Client: The target is a plasmid stabilisation system protein from Capnocytophaga: MIHRQAEIDLEEIVVYYNKIRENLGFEVYEEIYSYIQEIKSRPFSFRKEIEQVRVCFTKRFHFGIYFLIVEELSKIWIIGAINAKEDPNKLLRRLTIINIPQK

The starting nanobody is: QVQLQESGGGLVQAGGSLRLSCTTSGFTGRIAILSWFRQAPGEEREFVGAISWSSGRTDYADSVEGRFTISRDNAKNTFYLQMNSLKTEDTAVYYCARPSYSVTDRGLRGSYGVWGQGTQVTVSS

In silico complex, binder last:
Amino acid sequence: MIHRQAEIDLEEIVVYYNKIRENLGFEVYEEIYSYIQEIKSRPFSFRKEIEQVRVCFTKRFHFGIYFLIVEELSKIWIIGAINAKEDPNKLLRRLTIINIPQK
Amino acid sequence: QVQLQESGGGLVQAGGSLRLSCTTSGFTGRIAILSWFRQAPGEEREFVGAISWSSGRTDYADSVEGRFTISRDNAKNTFYLQMNSLKTEDTAVYYCARPSYSVTDRGLRGSYGVWGQGTQVTVSS
């Protein structure tokens, strides 16, 4: 399950990287997709970054994939794909938008 | 089946303006972006610009930055390429394209797999 804001992240990644080099954005998305499959298979093996939100970092393009585990549904909820070099406040703004409590 | 159809091409004098349309039969699946490309005779296709369906964020090739604008009409599944301050170098067949994605046992693969048939733009001096 992918949150609308995370889908926007992915679209903007593809737009941005495809301008830099033809088809590069598809390569970034392909890597993120493969790590989403890892998250789906082993969700608890990834550390909590803030409150209940966990993160998986991609190796080639260095994106943080942020997600929640929805135990009632036995599903994960991808809430963001954020480049590790971006504004550190982007994750906090994302949590405000999707109304995730921070203790 | 997703189909793309360009329209609005034609003959225009240098310095003029033209608006192209790209109509889609629908977006399905993920990562809904729409890109414009152009190809002059004997040349490789050239990226012109792209728009995110979900956010409306755009990006453009340096050669058209400041002159061309991509927009979307949410109600009509239609994208526009507004071309201003046209130059003879802008003469080309213009295409809209969108990604297609496939999942194999090796993973996801993406490319611009859906293309329109193109519309001719001719800029005369």

All structures and shifts in binding here are computed, not measured.

The first round changes the binder's CDR3 with Leu108→Tyr. What happens?

Consultant: It is predicted to diminish binding sharply. Leu108 rests against the target's Tyr29, Glu30 and Tyr33, whereas the tyrosine variant has no reliable bound structure. A longer, rigid ring may not fit the space that leucine occupies. The starting design remains the reference, meaning the best design so far, on which each round builds.

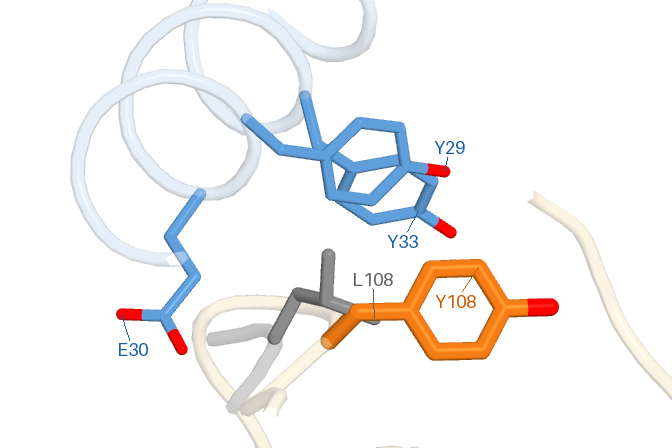
Leu108→Tyr beside target Tyr29, Glu30 and Tyr33, with the old side chain gray, the new one orange and target residues blue. Dashes in these pictures mark polar contacts in a single prediction; only those that persist from model to model count as bonds in the text.

Client: What about Gly110→Pro, in the same loop?

Consultant: That is predicted to destabilize the complex, so glycine stays. Its backbone hydrogen-bonds to the target's Glu30, and with proline the binder's placement becomes uncertain. Proline restricts the backbone and lacks an amide hydrogen, either of which could upset this contact.

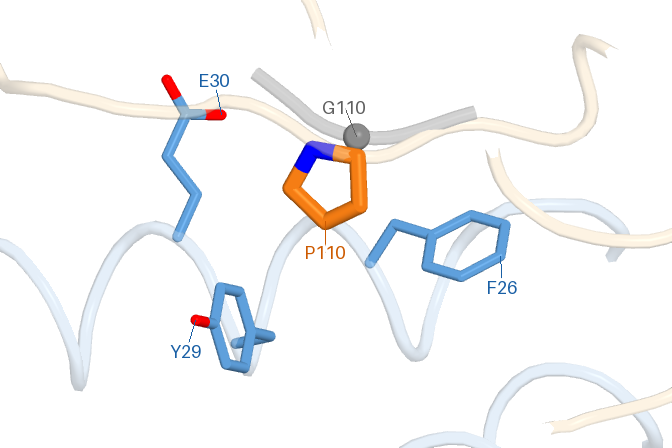
Gly110→Pro near target Phe26, Tyr29 and Glu30.

Client: How does Arg30→Met in CDR1 fare?

Consultant: Binding is predicted to diminish, and the change is dropped. Arg30 only grazes the target's Ile2, Tyr29 and Tyr33, and the methionine variant cannot be placed with confidence. Such light contacts don't explain the loss, though removing a positive charge near an acidic surface might matter.

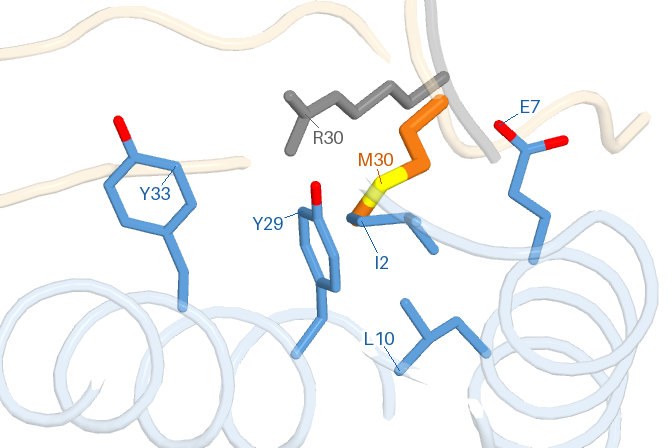
Arg30→Met with target Ile2, Glu7, Leu10, Tyr29 and Tyr33.

Client: And Ser52→Phe in CDR2?

Consultant: This change is predicted to destabilize the complex severely. Ser52 hydrogen-bonds to the target's Glu11, on a helix. Phenylalanine removes the hydroxyl and adds a bulky ring, plausibly why no dependable binding arrangement emerges. The reference keeps serine.

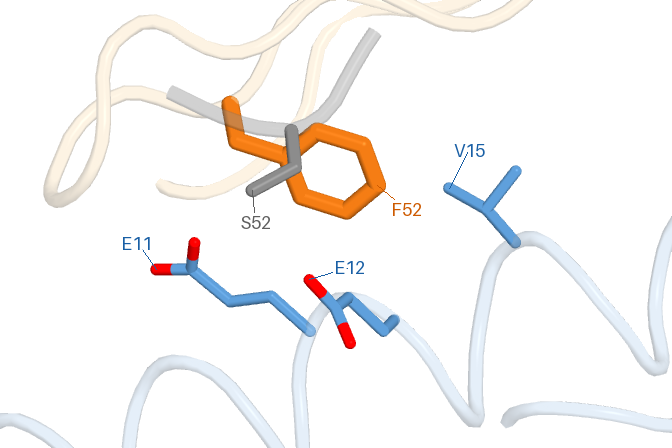
Ser52→Phe facing target Glu11, Glu12 and Val15.

Client: Next door in CDR2, what does Trp53→Gly do?

Consultant: It is predicted to leave binding about the same. Tryptophan merely brushes the target's Glu11, and so does glycine, suggesting that the large ring contributes little to the interface. With no gain, Trp53 stays.

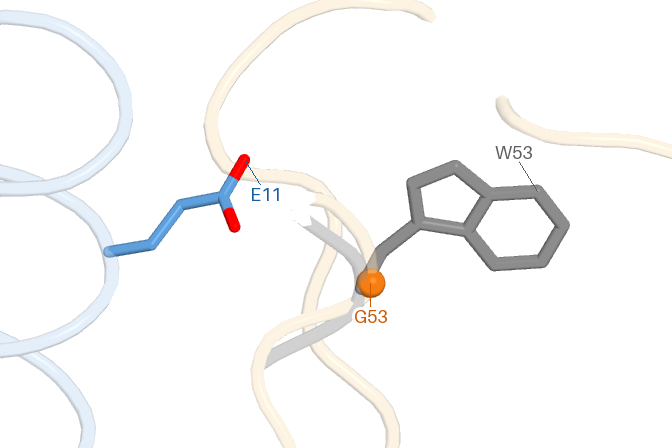
Trp53→Gly next to target Glu11.

Client: Back in CDR3, how does Gly110→Val compare with the reference?

Consultant: Valine is predicted to diminish binding and is not kept. Glycine's backbone bond to target Glu30 gives way to an uncertain pose. Valine has the amide hydrogen that proline lacks, so a likelier shared explanation is that the loop needs glycine's small size or flexibility.

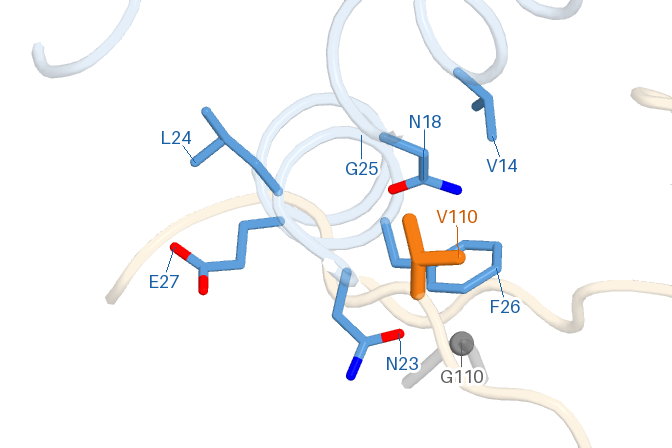
Gly110→Val overlaid on the reference pose, near target Asn18, Asn23, Phe26 and Glu27.

Client: Suppose Ile33→Asn in CDR1 comes together with Leu108→Ala in CDR3?

Consultant: The pair is predicted to destabilize the complex greatly, and neither is adopted. Ile33 lies against the target's Glu11, Val14 and Val15, and Leu108 against its Tyr29, Glu30 and Tyr33. The variant has no trustworthy pose. Both changes remove hydrophobic surface, but this round cannot separate their effects.

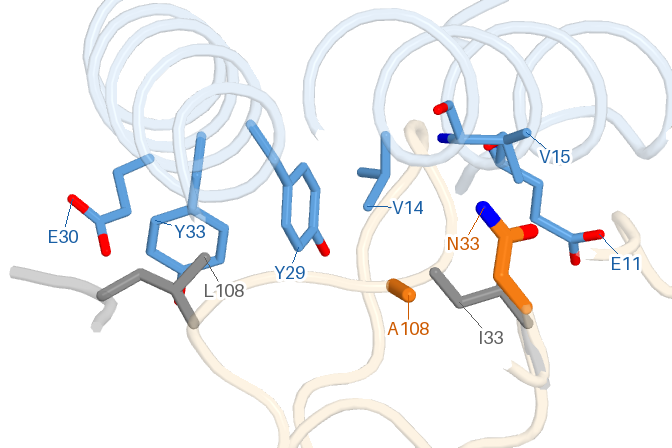
Ile33→Asn and Leu108→Ala overlaid on the reference pose, with target Glu11, Val14, Val15, Tyr29, Glu30 and Tyr33.

Client: What comes of Arg109→Ser in CDR3?

Consultant: Binding is predicted to diminish steeply, so arginine remains. Arg109 makes only glancing contact with the target's Glu30, yet the serine variant finds no convincing position. The contacts don't account for so large an effect. Longer-range charge attraction or support for the loop's shape may be involved.

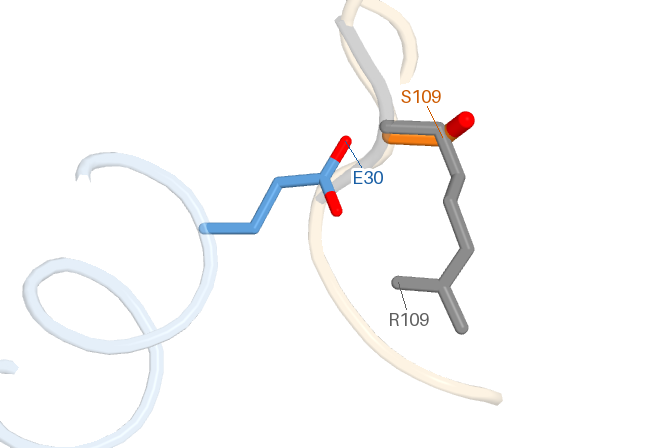
Arg109→Ser beside target Glu30.

Client: And Ala32→Ile in CDR1?

Consultant: It is predicted to destabilize the complex badly and is discarded. Ala32 hydrogen-bonds to the target's Glu11 through its backbone, while the isoleucine variant's contacts are unresolved. A bulky, branched side chain could push that backbone out of position, even though the side chain takes no part in the bond.

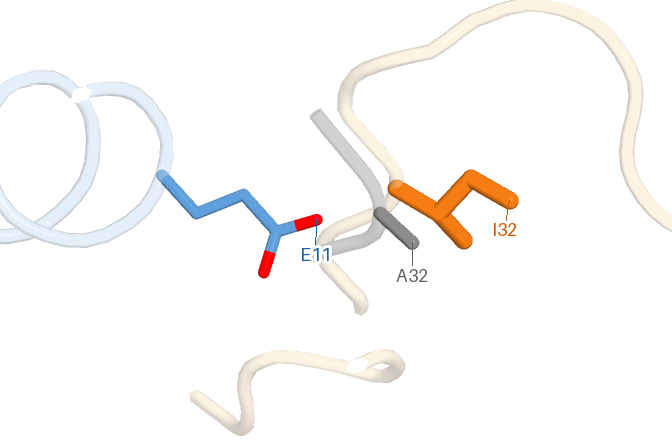
Ala32→Ile near target Glu11.

Client: This round pairs Ser55→Ala in CDR2 with Tyr101→Thr in CDR3. What is the result?

Consultant: Together they are predicted to diminish binding heavily, leaving the reference as it is. Ser55 hydrogen-bonds to the target's Glu12, and Tyr101 leans on its Phe26 and Tyr29. The variant cannot be positioned reliably. The missing serine hydroxyl, the missing aromatic ring or both could be responsible.

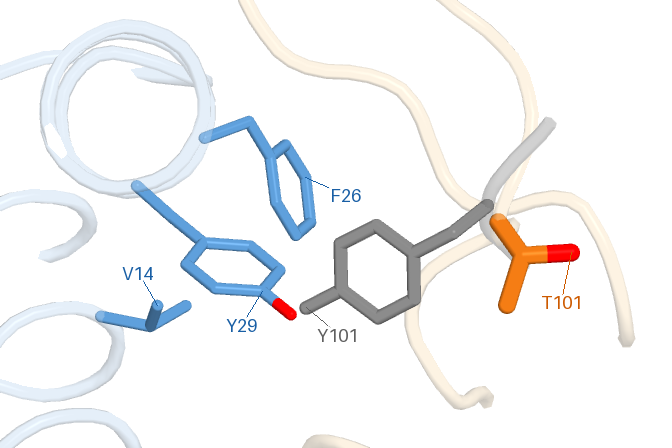
Tyr101→Thr superimposed on the reference pose, with target Val14, Phe26 and Tyr29.

Client: What does Ser52→Asp do in CDR2?

Consultant: Aspartate is predicted to destabilize the complex strongly, so serine stays. In place of the hydroxyl bonded to target Glu11 comes a carboxylate, and no clear pose results. Aspartate is much smaller than phenylalanine, but it normally cannot donate that hydrogen bond either, and it probably repels the glutamate.

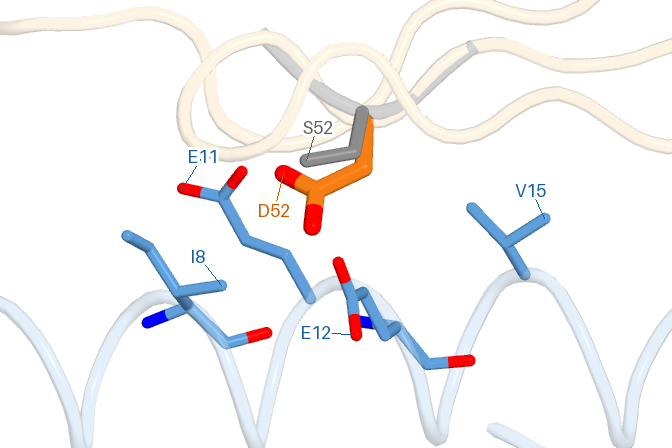
Ser52→Asp superimposed on the reference pose, among target Ile8, Glu11, Glu12 and Val15.

Client: How about Ala32→Gly in CDR1?

Consultant: This is predicted to boost binding, and the Gly32 design becomes the reference. The backbone hydrogen bond to the target's Glu11 is present before and after, so no new contact explains the gain. Perhaps losing the methyl group lets the loop settle with less strain, which would also fit the loss with the larger isoleucine.

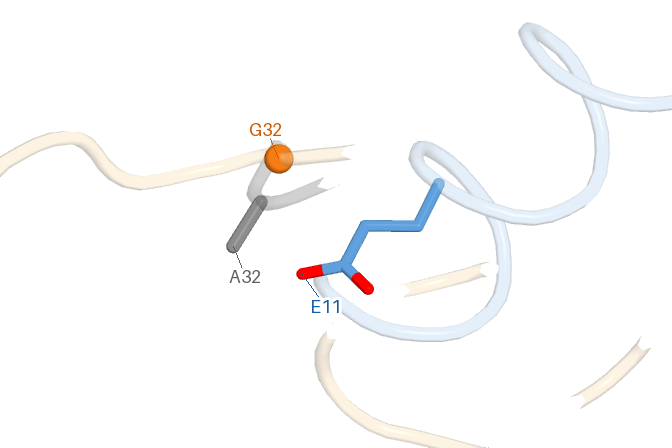
Ala32→Gly alongside target Glu11.

Client: On that reference, what follows from Thr28→Ile in CDR1 plus Ser52→Glu in CDR2?

Consultant: The combination is predicted to diminish binding drastically, and both are dropped. Thr28 has no lasting contact with the target, Ser52 bonds to its Glu11, and the variant's placement is unclear. Glutamate is the likelier cause, since like aspartate it brings acid next to acid, but an effect from position 28 cannot be excluded.

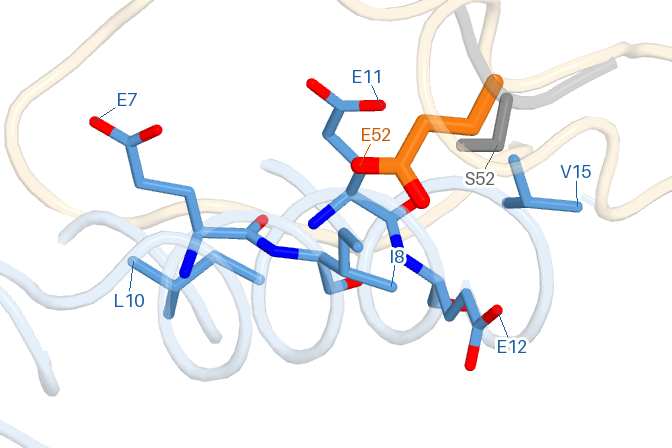
Ser52→Glu laid over the reference pose, near target Glu7, Ile8, Glu11, Glu12 and Val15.

Client: And Leu108→Ala by itself, in CDR3?

Consultant: Even alone, it is predicted to destabilize the complex greatly, so leucine stays. Alanine probably cannot reach the target's Tyr29, Glu30 and Tyr33 as leucine does, and no firm pose emerges. With tyrosine also unfavorable, a medium-sized aliphatic side chain seems to suit this site. This change could account for the earlier paired loss, leaving the effect of Ile33→Asn unknown.

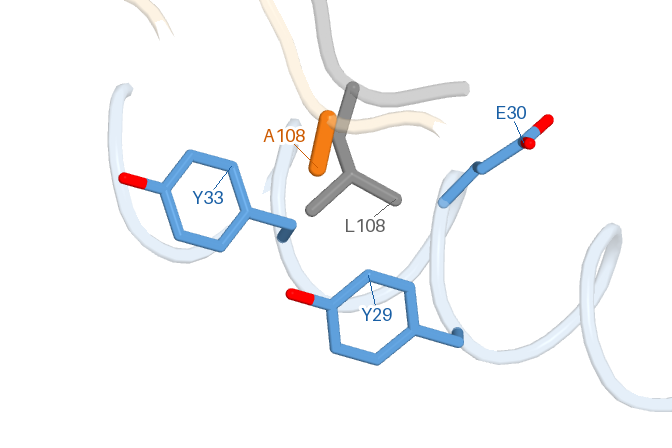
Leu108→Ala opposite target Tyr29, Glu30 and Tyr33.

Client: What happens with Ala50→Ile in CDR2?

Consultant: It is predicted to boost binding substantially, and Ile50 joins Gly32 in the reference. Alanine scarcely reaches the target's Val15, whereas isoleucine sits snugly against it, probably filling a gap with hydrophobic surface.

Other contacts shift too. The binder's Asp59 gains a salt bridge to target Lys19, its Ile33 and Asp59 stop packing against target Val15, and its Tyr101 stops packing against target Phe26. A favorable change can therefore cost some existing contacts.

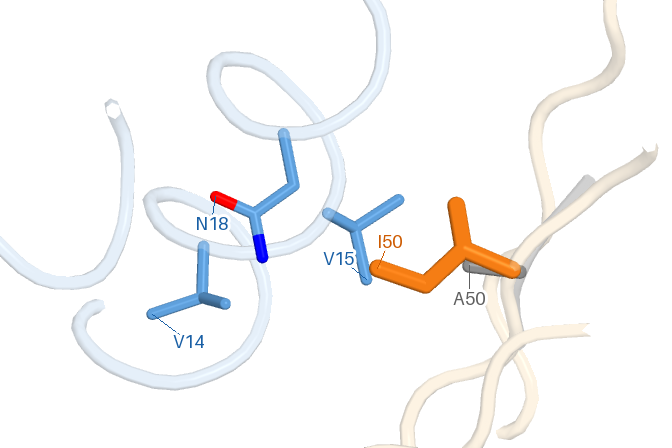
Ala50→Ile with target Val14, Val15 and Asn18.

Client: How does Ser52→Ile fare in that loop?

Consultant: Binding is predicted to diminish sharply, and serine is retained. Isoleucine cannot reproduce the side-chain hydrogen bond to target Glu11, and the variant lacks a credible pose. Aromatic, acidic and aliphatic replacements all point toward a need for a small hydrogen-bond donor here.

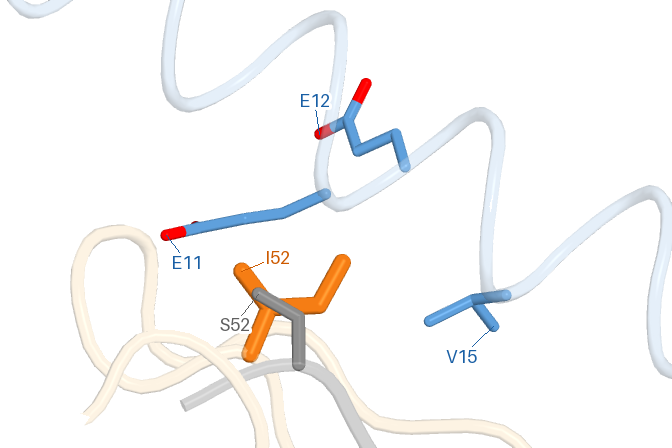
Ser52→Ile facing target Glu11, Glu12 and Val15.

Client: What about Tyr112→Lys in CDR3?

Consultant: Lysine is predicted to destabilize the complex severely and is not carried forward. Tyr112 hydrogen-bonds to the target's Asn18 and nestles against its Glu22 and Phe26, while the variant's geometry is uncertain. Lysine could in principle pair with the glutamate, but its flexible chain is probably a poor substitute for a flat ring with a hydroxyl.

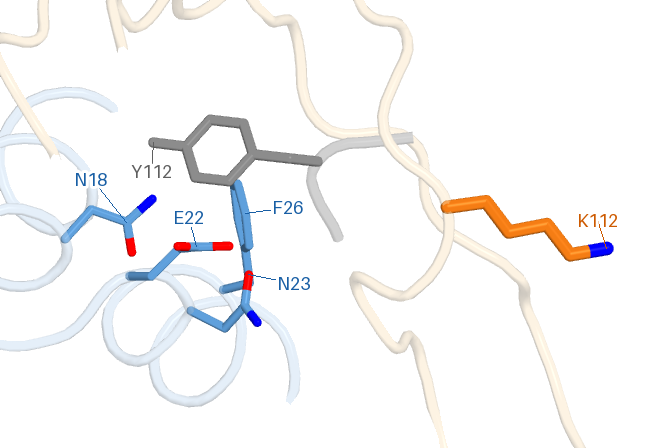
Tyr112→Lys laid over the reference pose, beside target Asn18, Glu22, Asn23 and Phe26.

Client: And Ser54→Arg in CDR2 together with Arg109→Lys in CDR3?

Consultant: The pair is predicted to stabilize the complex, and both enter the reference. Ser54 hydrogen-bonds to the target's Glu11 through side chain and backbone. Arg54 keeps the backbone bond, lies along target Glu7 and Glu11, and forms salt bridges with both. Meanwhile, Arg109's faint contact with target Glu30 gives way to no persistent contact for Lys109.

The salt bridges are a plausible source of the gain, although neither change is tested alone. Unlike serine, lysine preserves the positive charge at position 109, which may be why it is tolerated.

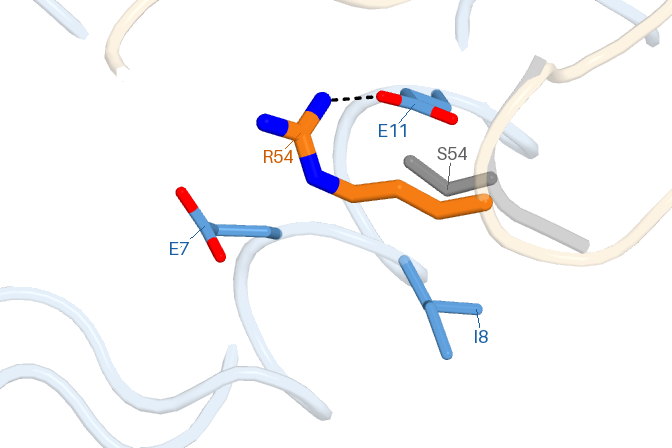
Ser54→Arg with target Glu7, Ile8 and Glu11.

Client: Which design comes out best overall?

Consultant: The one carrying Ala32→Gly, Ala50→Ile, Ser54→Arg and Arg109→Lys. Together these are predicted to boost binding greatly over the start, with a confidently modelled interface. Its sequence is: QVQLQESGGGLVQAGGSLRLSCTTSGFTGRIGILSWFRQAPGEEREFVGIISWRSGRTDYADSVEGRFTISRDNAKNTFYLQMNSLKTEDTAVYYCARPSYSVTDRGLKGSYGVWGQGTQVTVSS

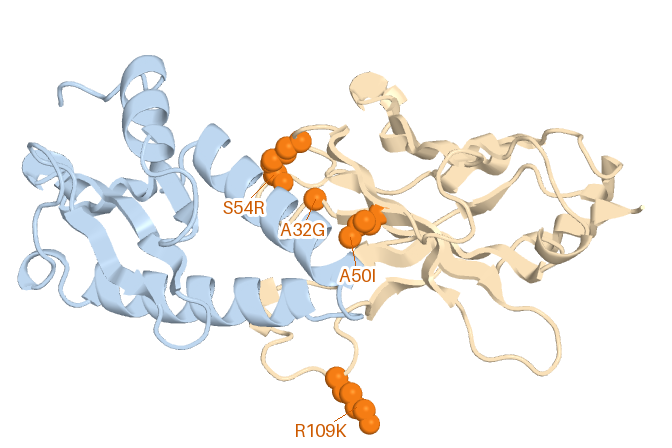
The whole final complex, with the target pale blue, the binder pale orange and side chains that differ from the start as orange spheres.

Client: So what does this target want from a binder?

Consultant: The predictions favor hydrogen-bond donors and positive charge along the acidic helix face formed by target Glu7, Glu11 and Glu12. Glu11 is the hub, held by the binder's Ser52 and the backbones of Gly32, Trp53 and Arg54. The preferred binder has glycine at 32 and a small hydroxyl at 52. Arg54 adds salt bridges and Ser55 bonds to target Glu12, though both are tested only in pairs.

Beside that polar patch, the predictions favor hydrophobic packing. The binder's Ile50 covers target Val14, Val15 and Asn18, while its Ile33, Pro99 and Tyr112 meet target Phe26, with Tyr112 also bonding to target Asn18. Farther along, the binder's acidic Asp59, Asp62 and Glu65 pair with target Lys19, and its Arg45 with target Glu22, though no round tests those positions.

They also favor keeping the binder's Leu108, Gly110, Arg30 and a positive residue at 109, even though only Gly110 among these makes a steady contact in the final model, now with target Asn23. They disfavor bulk at 32, bulky or acidic side chains at 52, proline or valine at 110, a much larger or smaller residue at 108, and trading the ring at 112 for lysine.